# Exploring a minibinder's interface with a Rieske protein

The target is a Rieske (2Fe-2S) domain-containing protein from Alphaproteobacteria.

Target sequence: MGAPAPMNPARPAPGALLLPIADIGDPEARAVDFRSGDALFSLVIVRRGDLIVAYENDCPHARQPMERPDGRVVMLERKYLVCSAHGASFRLEDGVCVGGPARSGLAPFPVQTRNGVIYAA

Starting minibinder: QSREARRRRFERNRDGRLRGMREILREIRRLGENARLARLRLRVLVDAFEENEEPLPAYIREEVERALAQ

Here is the predicted structure of the unmutated complex.
Amino acid sequence: MGAPAPMNPARPAPGALLLPIADIGDPEARAVDFRSGDALFSLVIVRRGDLIVAYENDCPHARQPMERPDGRVVMLERKYLVCSAHGASFRLEDGVCVGGPARSGLAPFPVQTRNGVIYAA
Amino acid sequence: QSREARRRRFERNRDGRLRGMREILREIRRLGENARLARLRLRVLVDAFEENEEPLPAYIREEVERALAQ
């Protein structure tokens, strides 16, 4: 067994409130940032109908955030997320890469919903 | 990140977006009839310039417009 990785103090712990469902459109994908002191942890939260998933906001090609200046991540055809840096594309529901230049998928961040609120799982 | 920080990062990434467009254009040429998703991805990067009210550089503009018209 390995040692735990160093923790980002801004990373939401299991059970932490992330976002009310009413604050994200349907469909919409957007960056949601969490801070603790100078630390920043950023998620892409995605809603499409009953699908609510989240990914670390860290495009694997260039290790850059995916959103445009308005905070939204482009969603194509209700099926794909597209990184604004170089155009890498990922399947909405599981983050698998479907178009380069990235060669790996997005890192899932487990979530669950309860009473209209999205929580870290 | 603040909107200003996102805008500065977005501006710094301009050359990256242009390189991404060129790669996608090559992909469109290679894929031919199978290039629909690649053309949608190209539109995403082009929209980034339109959002900033920045014209595409002349050297790439006509090829991009032709690719998107298909």

All structures and binding effects here are computed rather than measured, so they may be mistaken.

## 1. I24Q

Problem: What is the expected effect on binding of I24Q, in the binder's first helix?

Solution: It is expected to diminish binding greatly. I24 has no stable contact with the target, yet the mutant cannot be placed reliably against it. The contacts don't explain this, though a polar glutamine may disturb the binder's own hydrophobic packing. The starting design remains the running best.

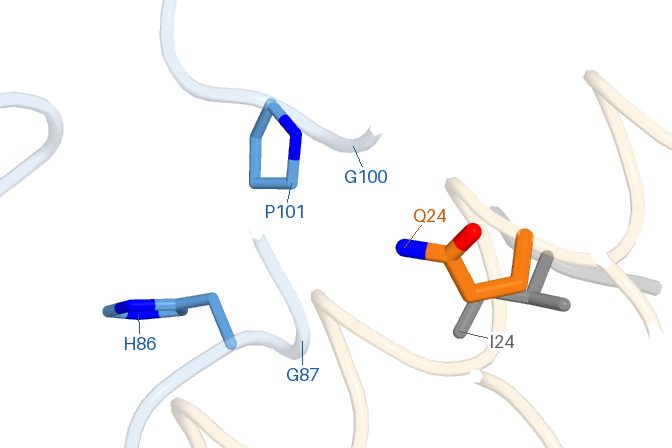
Binder I24Q, with the old side chain in gray, the new one in orange, and target H86, G87, G100 and P101 in blue. Throughout, dashed lines are the polar contacts of just the one model drawn; the discussion ignores those that don't recur across predictions.

## 2. R6K/R17H/L40G/E51H

Problem: What does R6K/R17H/L40G/E51H do to the strength of the complex?

Solution: It is predicted to weaken the complex severely. In the running best, binder R6 forms salt bridges with target D33 and E67, and binder E51 with target R68. Binder L40 rests against target L76 and E77, while binder R17 grazes target S84 and A85. The mutant has no clear binding mode, and no single substitution can be blamed.

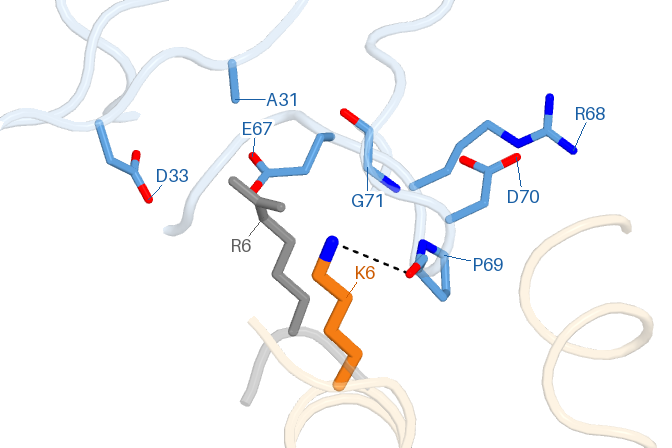
Binder R6K, shown with target D33, E67, P69 and G71.

## 3. Q1R/L40R/V44A/E51T

Problem: Would I regret ordering Q1R/L40R/V44A/E51T?

Solution: Not really, as predicted binding is about the same. Binder R1 keeps the backbone hydrogen bond to target D33 and adds packing against target L40. Binder R40 gives up target L76 but forms a salt bridge with E77. The smaller A44 only skims target V74 and V82, and T51 replaces the salt bridge to target R68 with a hydrogen bond. Binder R41 also gains a hydrogen bond to target S89. Gains and losses may cancel, and the mutant is not kept.

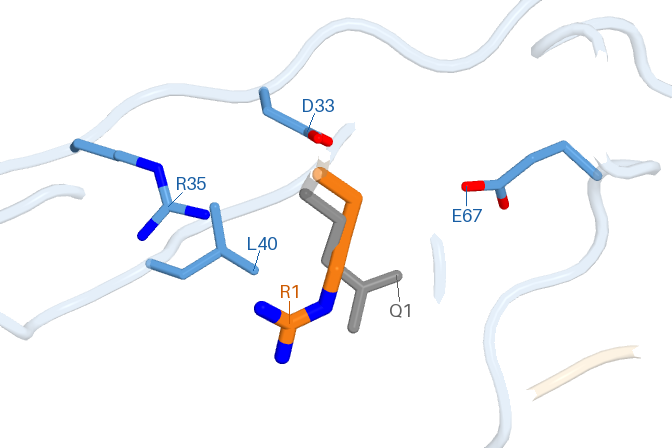
Binder Q1R, shown with target D33, R35, L40 and E67.

## 4. R6E

Problem: Should R6E be considered a gain-of-binding mutant?

Solution: No, it shows a large loss of computed binding. Besides pairing with target D33 and E67, the arginine lies against the target loop at E67, P69 and G71. With glutamate, no dependable arrangement emerges. Placing a negative charge beside two acidic residues probably turns attraction into repulsion.

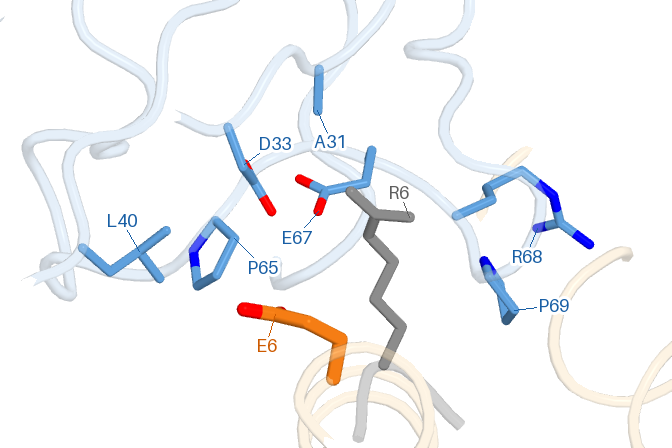
Binder R6E, shown with target D33, E67, R68 and P69.

## 5. R9A

Problem: Is there any binding penalty from R9A?

Solution: None is predicted, and no bonus either. Binder R9, in the first helix, leans on target P65 and forms a salt bridge with E67. Alanine loses both contacts, and the bond from binder Q1 to target D33 goes too. These interactions appear dispensable, but the running best stays as it is.

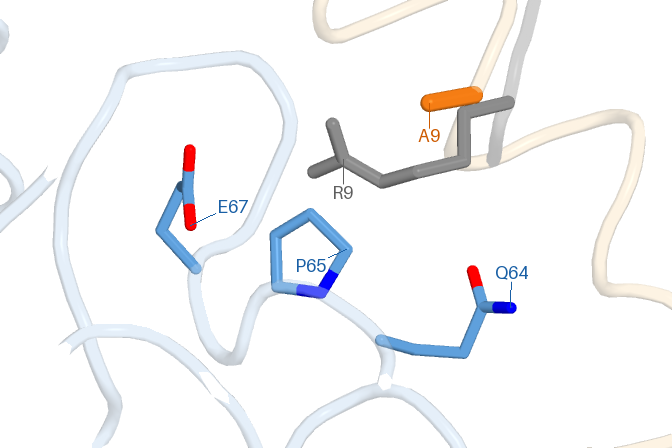
Binder R9A, shown with target Q64, P65 and E67.

## 6. F10A/R41E/L45F/A48Y

Problem: Following F10A/R41E/L45F/A48Y, how does the binder compare with the running best?

Solution: It is predicted to bind far worse, and its position on the target becomes uncertain. Originally, binder F10 touches target P69, binder L45 covers target H86 and G87, and binder A48 just reaches target R68. Binder R41 hydrogen-bonds to the backbone of target G87 and G100. Glutamate cannot donate such bonds, which makes R41E a plausible cause, although its effect is not isolated.

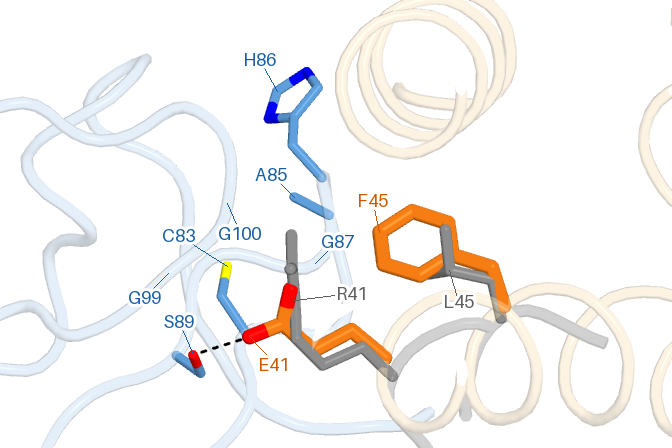
Binder R41E and L45F, shown with target H86, G87, S89, G99 and G100.

## 7. N13F/R36N/L37G/R41Q

Problem: What effect should we expect from N13F/R36N/L37G/R41Q?

Solution: Binding is expected to fall sharply, with no well-defined complex. Along with R41's bonds to the target backbone, these substitutions put at risk N13's hydrogen bond to target Q64, R36's salt bridge with target E77 and L37's packing against target Y80. Binder R41 is again a suspect, but it again changes in company.

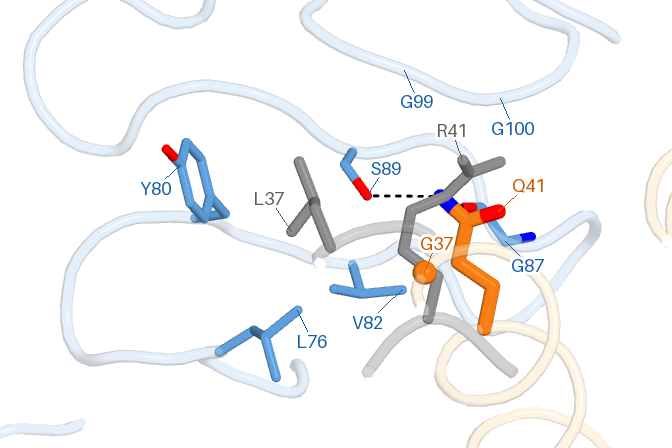
Binder R41Q and L37G, shown with target Y80, G87, S89 and G100.

## 8. R17V

Problem: What does R17V do to the strength of the complex?

Solution: The modelled complex is much weaker. Binder R17 only brushes target S84 and A85, yet the valine mutant finds no convincing placement. Such light contacts don't account for the loss. Valine's branched side chain is a relatively poor fit for helices, so it may unsettle the first helix.

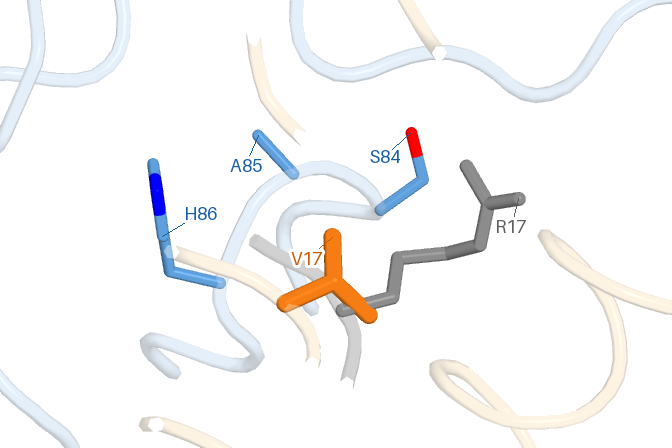
Binder R17V, shown with target S84, A85 and H86.

## 9. R9L

Problem: Would I regret ordering R9L?

Solution: Probably, because predicted binding gets far worse and the binder's placement is unreliable. Losing the arginine's contacts with target P65 and E67 is unlikely to be the whole reason, since alanine loses them harmlessly. Leucine's hydrophobic bulk may be unwelcome at this largely polar spot.

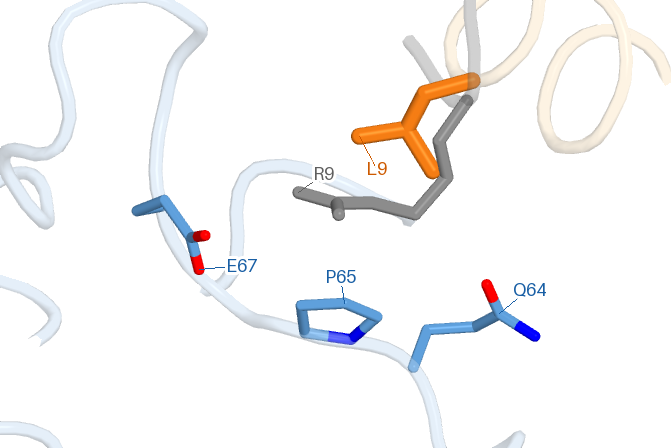
Binder R9L, shown with target Q64, P65 and E67.

## 10. R6Y/M21I/L40A/E50Y

Problem: Does R6Y/M21I/L40A/E50Y count as a gain-of-binding mutant?

Solution: No, it is predicted to lose binding. Binder Y6 sits against target R68 and P69 but cannot replace the salt bridges to D33 and E67. Binder A40 keeps target L76 while losing E77, and binder Q1 loses its bond to target D33. Binder positions 21 and 50 make no lasting contact before or after. The missing charge at position 6 is a likely, though unproven, contributor.

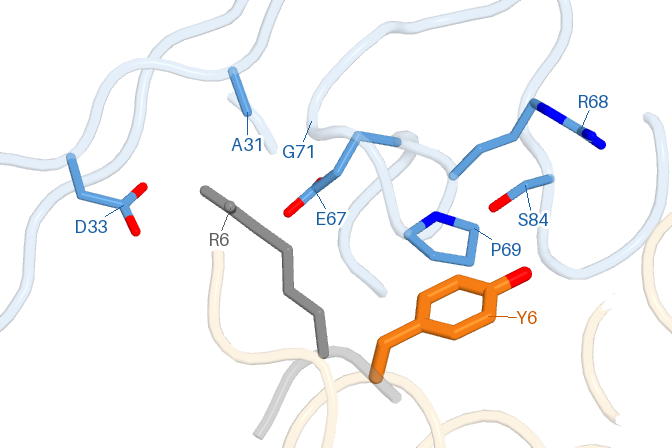
Binder R6Y, shown with target D33, E67, R68 and P69.

## 11. R6Q

Problem: Does R6Q carry a binding penalty?

Solution: Yes, the prediction shows a penalty. Of the arginine's partners, glutamine retains only target P69. Binder Q1, F10 and R41 also lose contacts with target D33, P69 and S89, respectively, and a new hydrogen bond from binder R17 to the backbone of target S84 does not compensate. A neutral side chain costs less than the acidic one in R6E, suggesting that charge matters here.

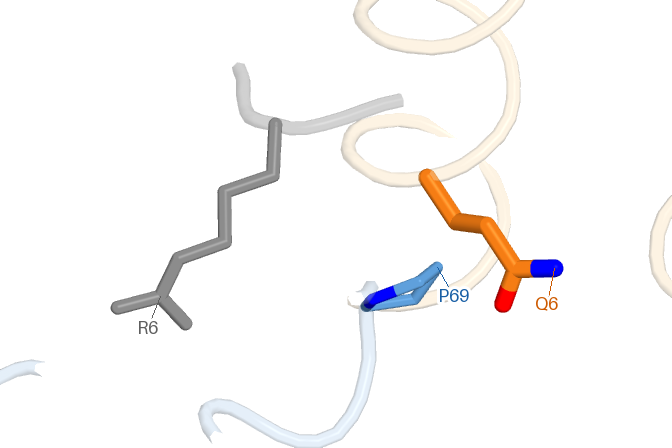
Binder R6Q beside target P69, with the old binder laid onto the new pose.

## 12. R17G

Problem: With R17G, how does the binder compare with the running best?

Solution: It is predicted to bind worse. The faint contact at position 17 shifts from target S84 and A85 to A85 and H86. Binder R9 gains a hydrogen bond to the backbone of target E67, and binder N13 settles against target A85. However, binder Q1 and R6 lose their bonds to target D33, and R6 stops packing against target E67. Glycine, like valine, favors helices less than arginine does, so R17 may help hold the first helix in shape.

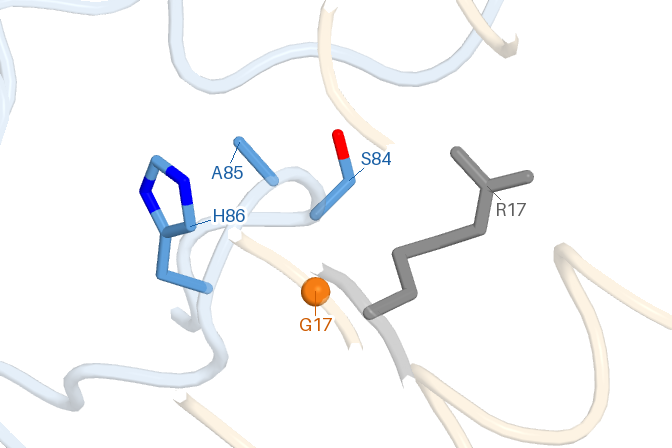
Binder R17G, shown with target S84, A85 and H86.

## 13. L40G

Problem: What is the expected effect of L40G, in the binder's second helix?

Solution: It is expected to enhance binding. Leucine presses against target L76 and E77, whereas glycine hardly reaches L76. Meanwhile, binder F10 gains contact with target S84. Removing bulk may let the binder seat itself differently, though the contacts alone don't settle the reason. This suggests that mutant 2 suffers from its other substitutions or their combination. L40G becomes the running best.

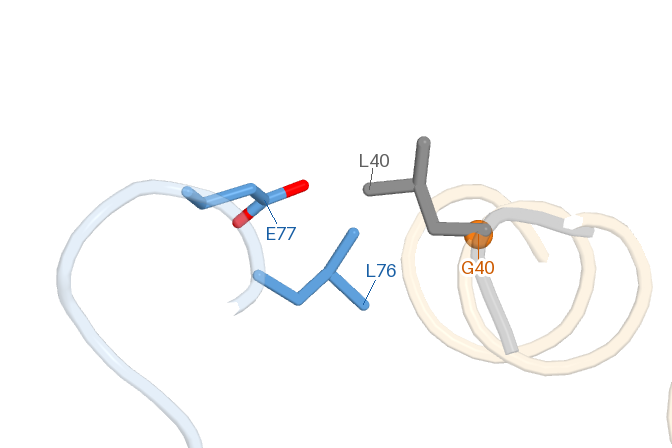
Binder L40G, shown with target L76 and E77.

## 14. R7K/E23W/L37P/A48G

Problem: What does adding R7K/E23W/L37P/A48G do to the strength of the complex?

Solution: It strengthens the modelled complex. Where binder E23 scarcely meets target P101, W23 lies against both G100 and P101, whose backbone and ring suit a flat aromatic group. Binder K7 keeps the contact with target P69, binder P37 gives up target Y80 and grazes L76, and binder position 48 still only brushes target R68.

Elsewhere, binder N13 gains a hydrogen bond to the backbone of target A85 and binder R41 gains packing against target V82, while binder F10 loses target R68 and S84. The tryptophan is an appealing explanation, but the credit belongs to the group. All four substitutions are carried forward.

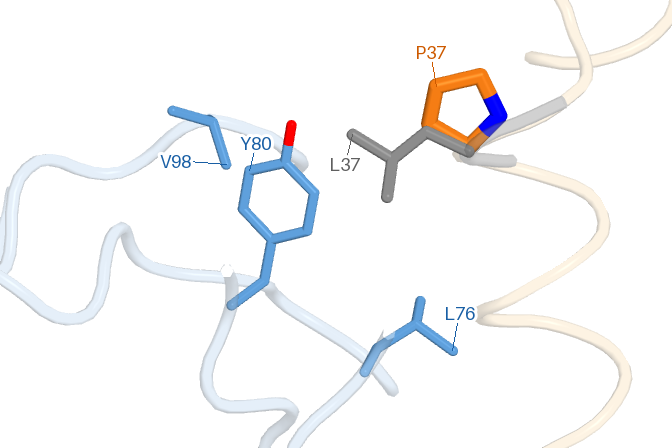
Binder L37P, shown with target L76, Y80 and V98.

## 15. F10Y

Problem: Would I regret ordering F10Y?

Solution: No, it improves predicted binding. Tyrosine preserves phenylalanine's contact with target P69, adds packing against target S84 and hydrogen-bonds to target R68. Its hydroxyl probably supplies that bond while the ring keeps its fit. F10Y joins the running best.

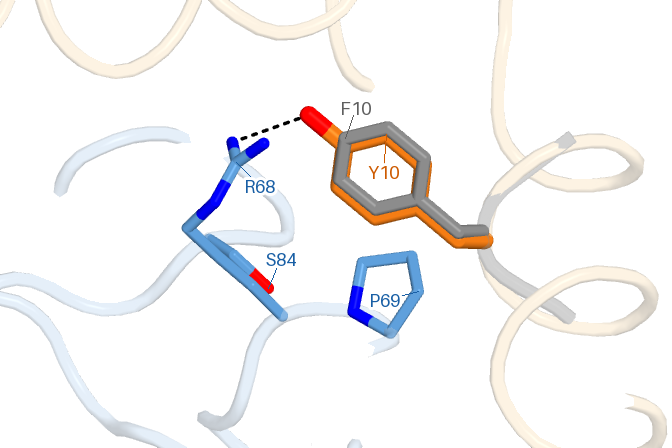
Binder F10Y, shown with target R68, P69 and S84.

## 16. K7R/Y10F/W23E/G40A

Problem: Should K7R/Y10F/W23E/G40A be considered a gain-of-binding mutant?

Solution: No, computed binding drops steeply. Binder F10 loses tyrosine's contacts with target R68 and S84, and binder E23 loses tryptophan's contacts with target G100 and P101. Binder R7 still meets target P69, and binder A40 still skims target L76. Binder R41 loses its packing against target V82 and its bond to G100.

New contacts from binder R17 to target A85, and from binder V44 to target R68 and L76, do not make up the difference. Mutant 15 implicates Y10F, but the other substitutions' shares are unknown. None is kept.

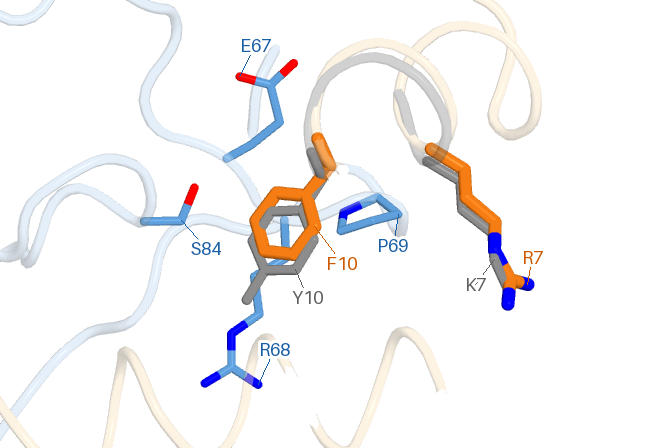
Binder Y10F and K7R, shown with target E67, R68, P69 and S84.

## 17. Y10W

Problem: Is there any binding penalty from Y10W?

Solution: Yes, a penalty is predicted. Tryptophan nestles against target R68, P69 and S84 but lacks tyrosine's hydrogen bond to R68. Since phenylalanine also lacks that bond and also trails tyrosine, a well-placed hydroxyl seems to matter more than ring size. Y10 stays.

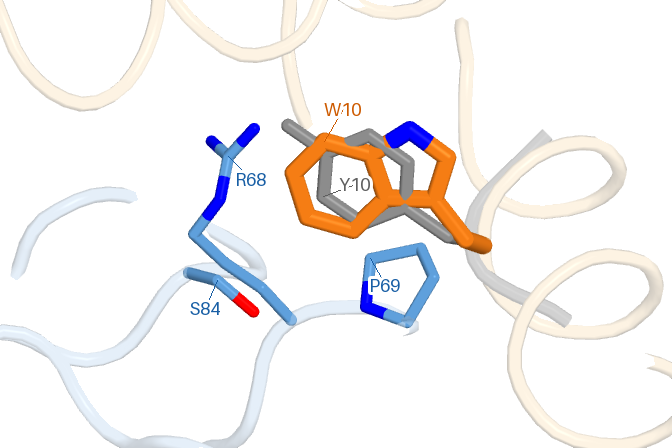
Binder Y10W, shown with target R68, P69 and S84.

## What this target wants from a binder

The best design overall is mutant 15, which carries R7K/F10Y/E23W/L37P/L40G/A48G and is predicted to bind far better than the start, with a confidently modelled interface.

Final sequence: QSREARKRRYERNRDGRLRGMRWILREIRRLGENARPARGRLRVLVDGFEENEEPLPAYIREEVERALAQ

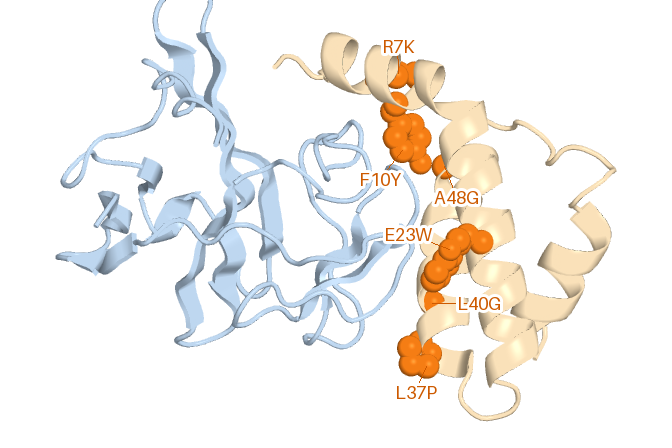
The final complex, with the target in pale blue, the binder in pale orange and side chains that differ from the start as orange spheres.

On the binder's first helix, the predictions favor arginine at position 6, facing target D33 and E67, and tyrosine at 10, bonding to target R68 while covering P69 and S84. Binder N13 bonds to the backbone of target A85. Tryptophan at 23 appears to suit target G100 and P101, although it is never tested alone.

On the second helix, the predictions favor glycine over leucine at 40. The favored design keeps R41 as a hydrogen bond donor to the backbone of target G87 and G100, hydrophobic V44 against target V74 and V82, and L45 against target H86 and G87. Binder R36 and E51 supply opposite charges to target E77 and R68. Support for these retained residues comes only from contacts and grouped substitutions.

The predictions argue against removing or reversing the charge at binder position 6, and against leucine at 9, even though alanine is tolerated there. They also disfavor valine or glycine at 17 and glutamine at 24, so a residue with little or no target contact is not necessarily free to change.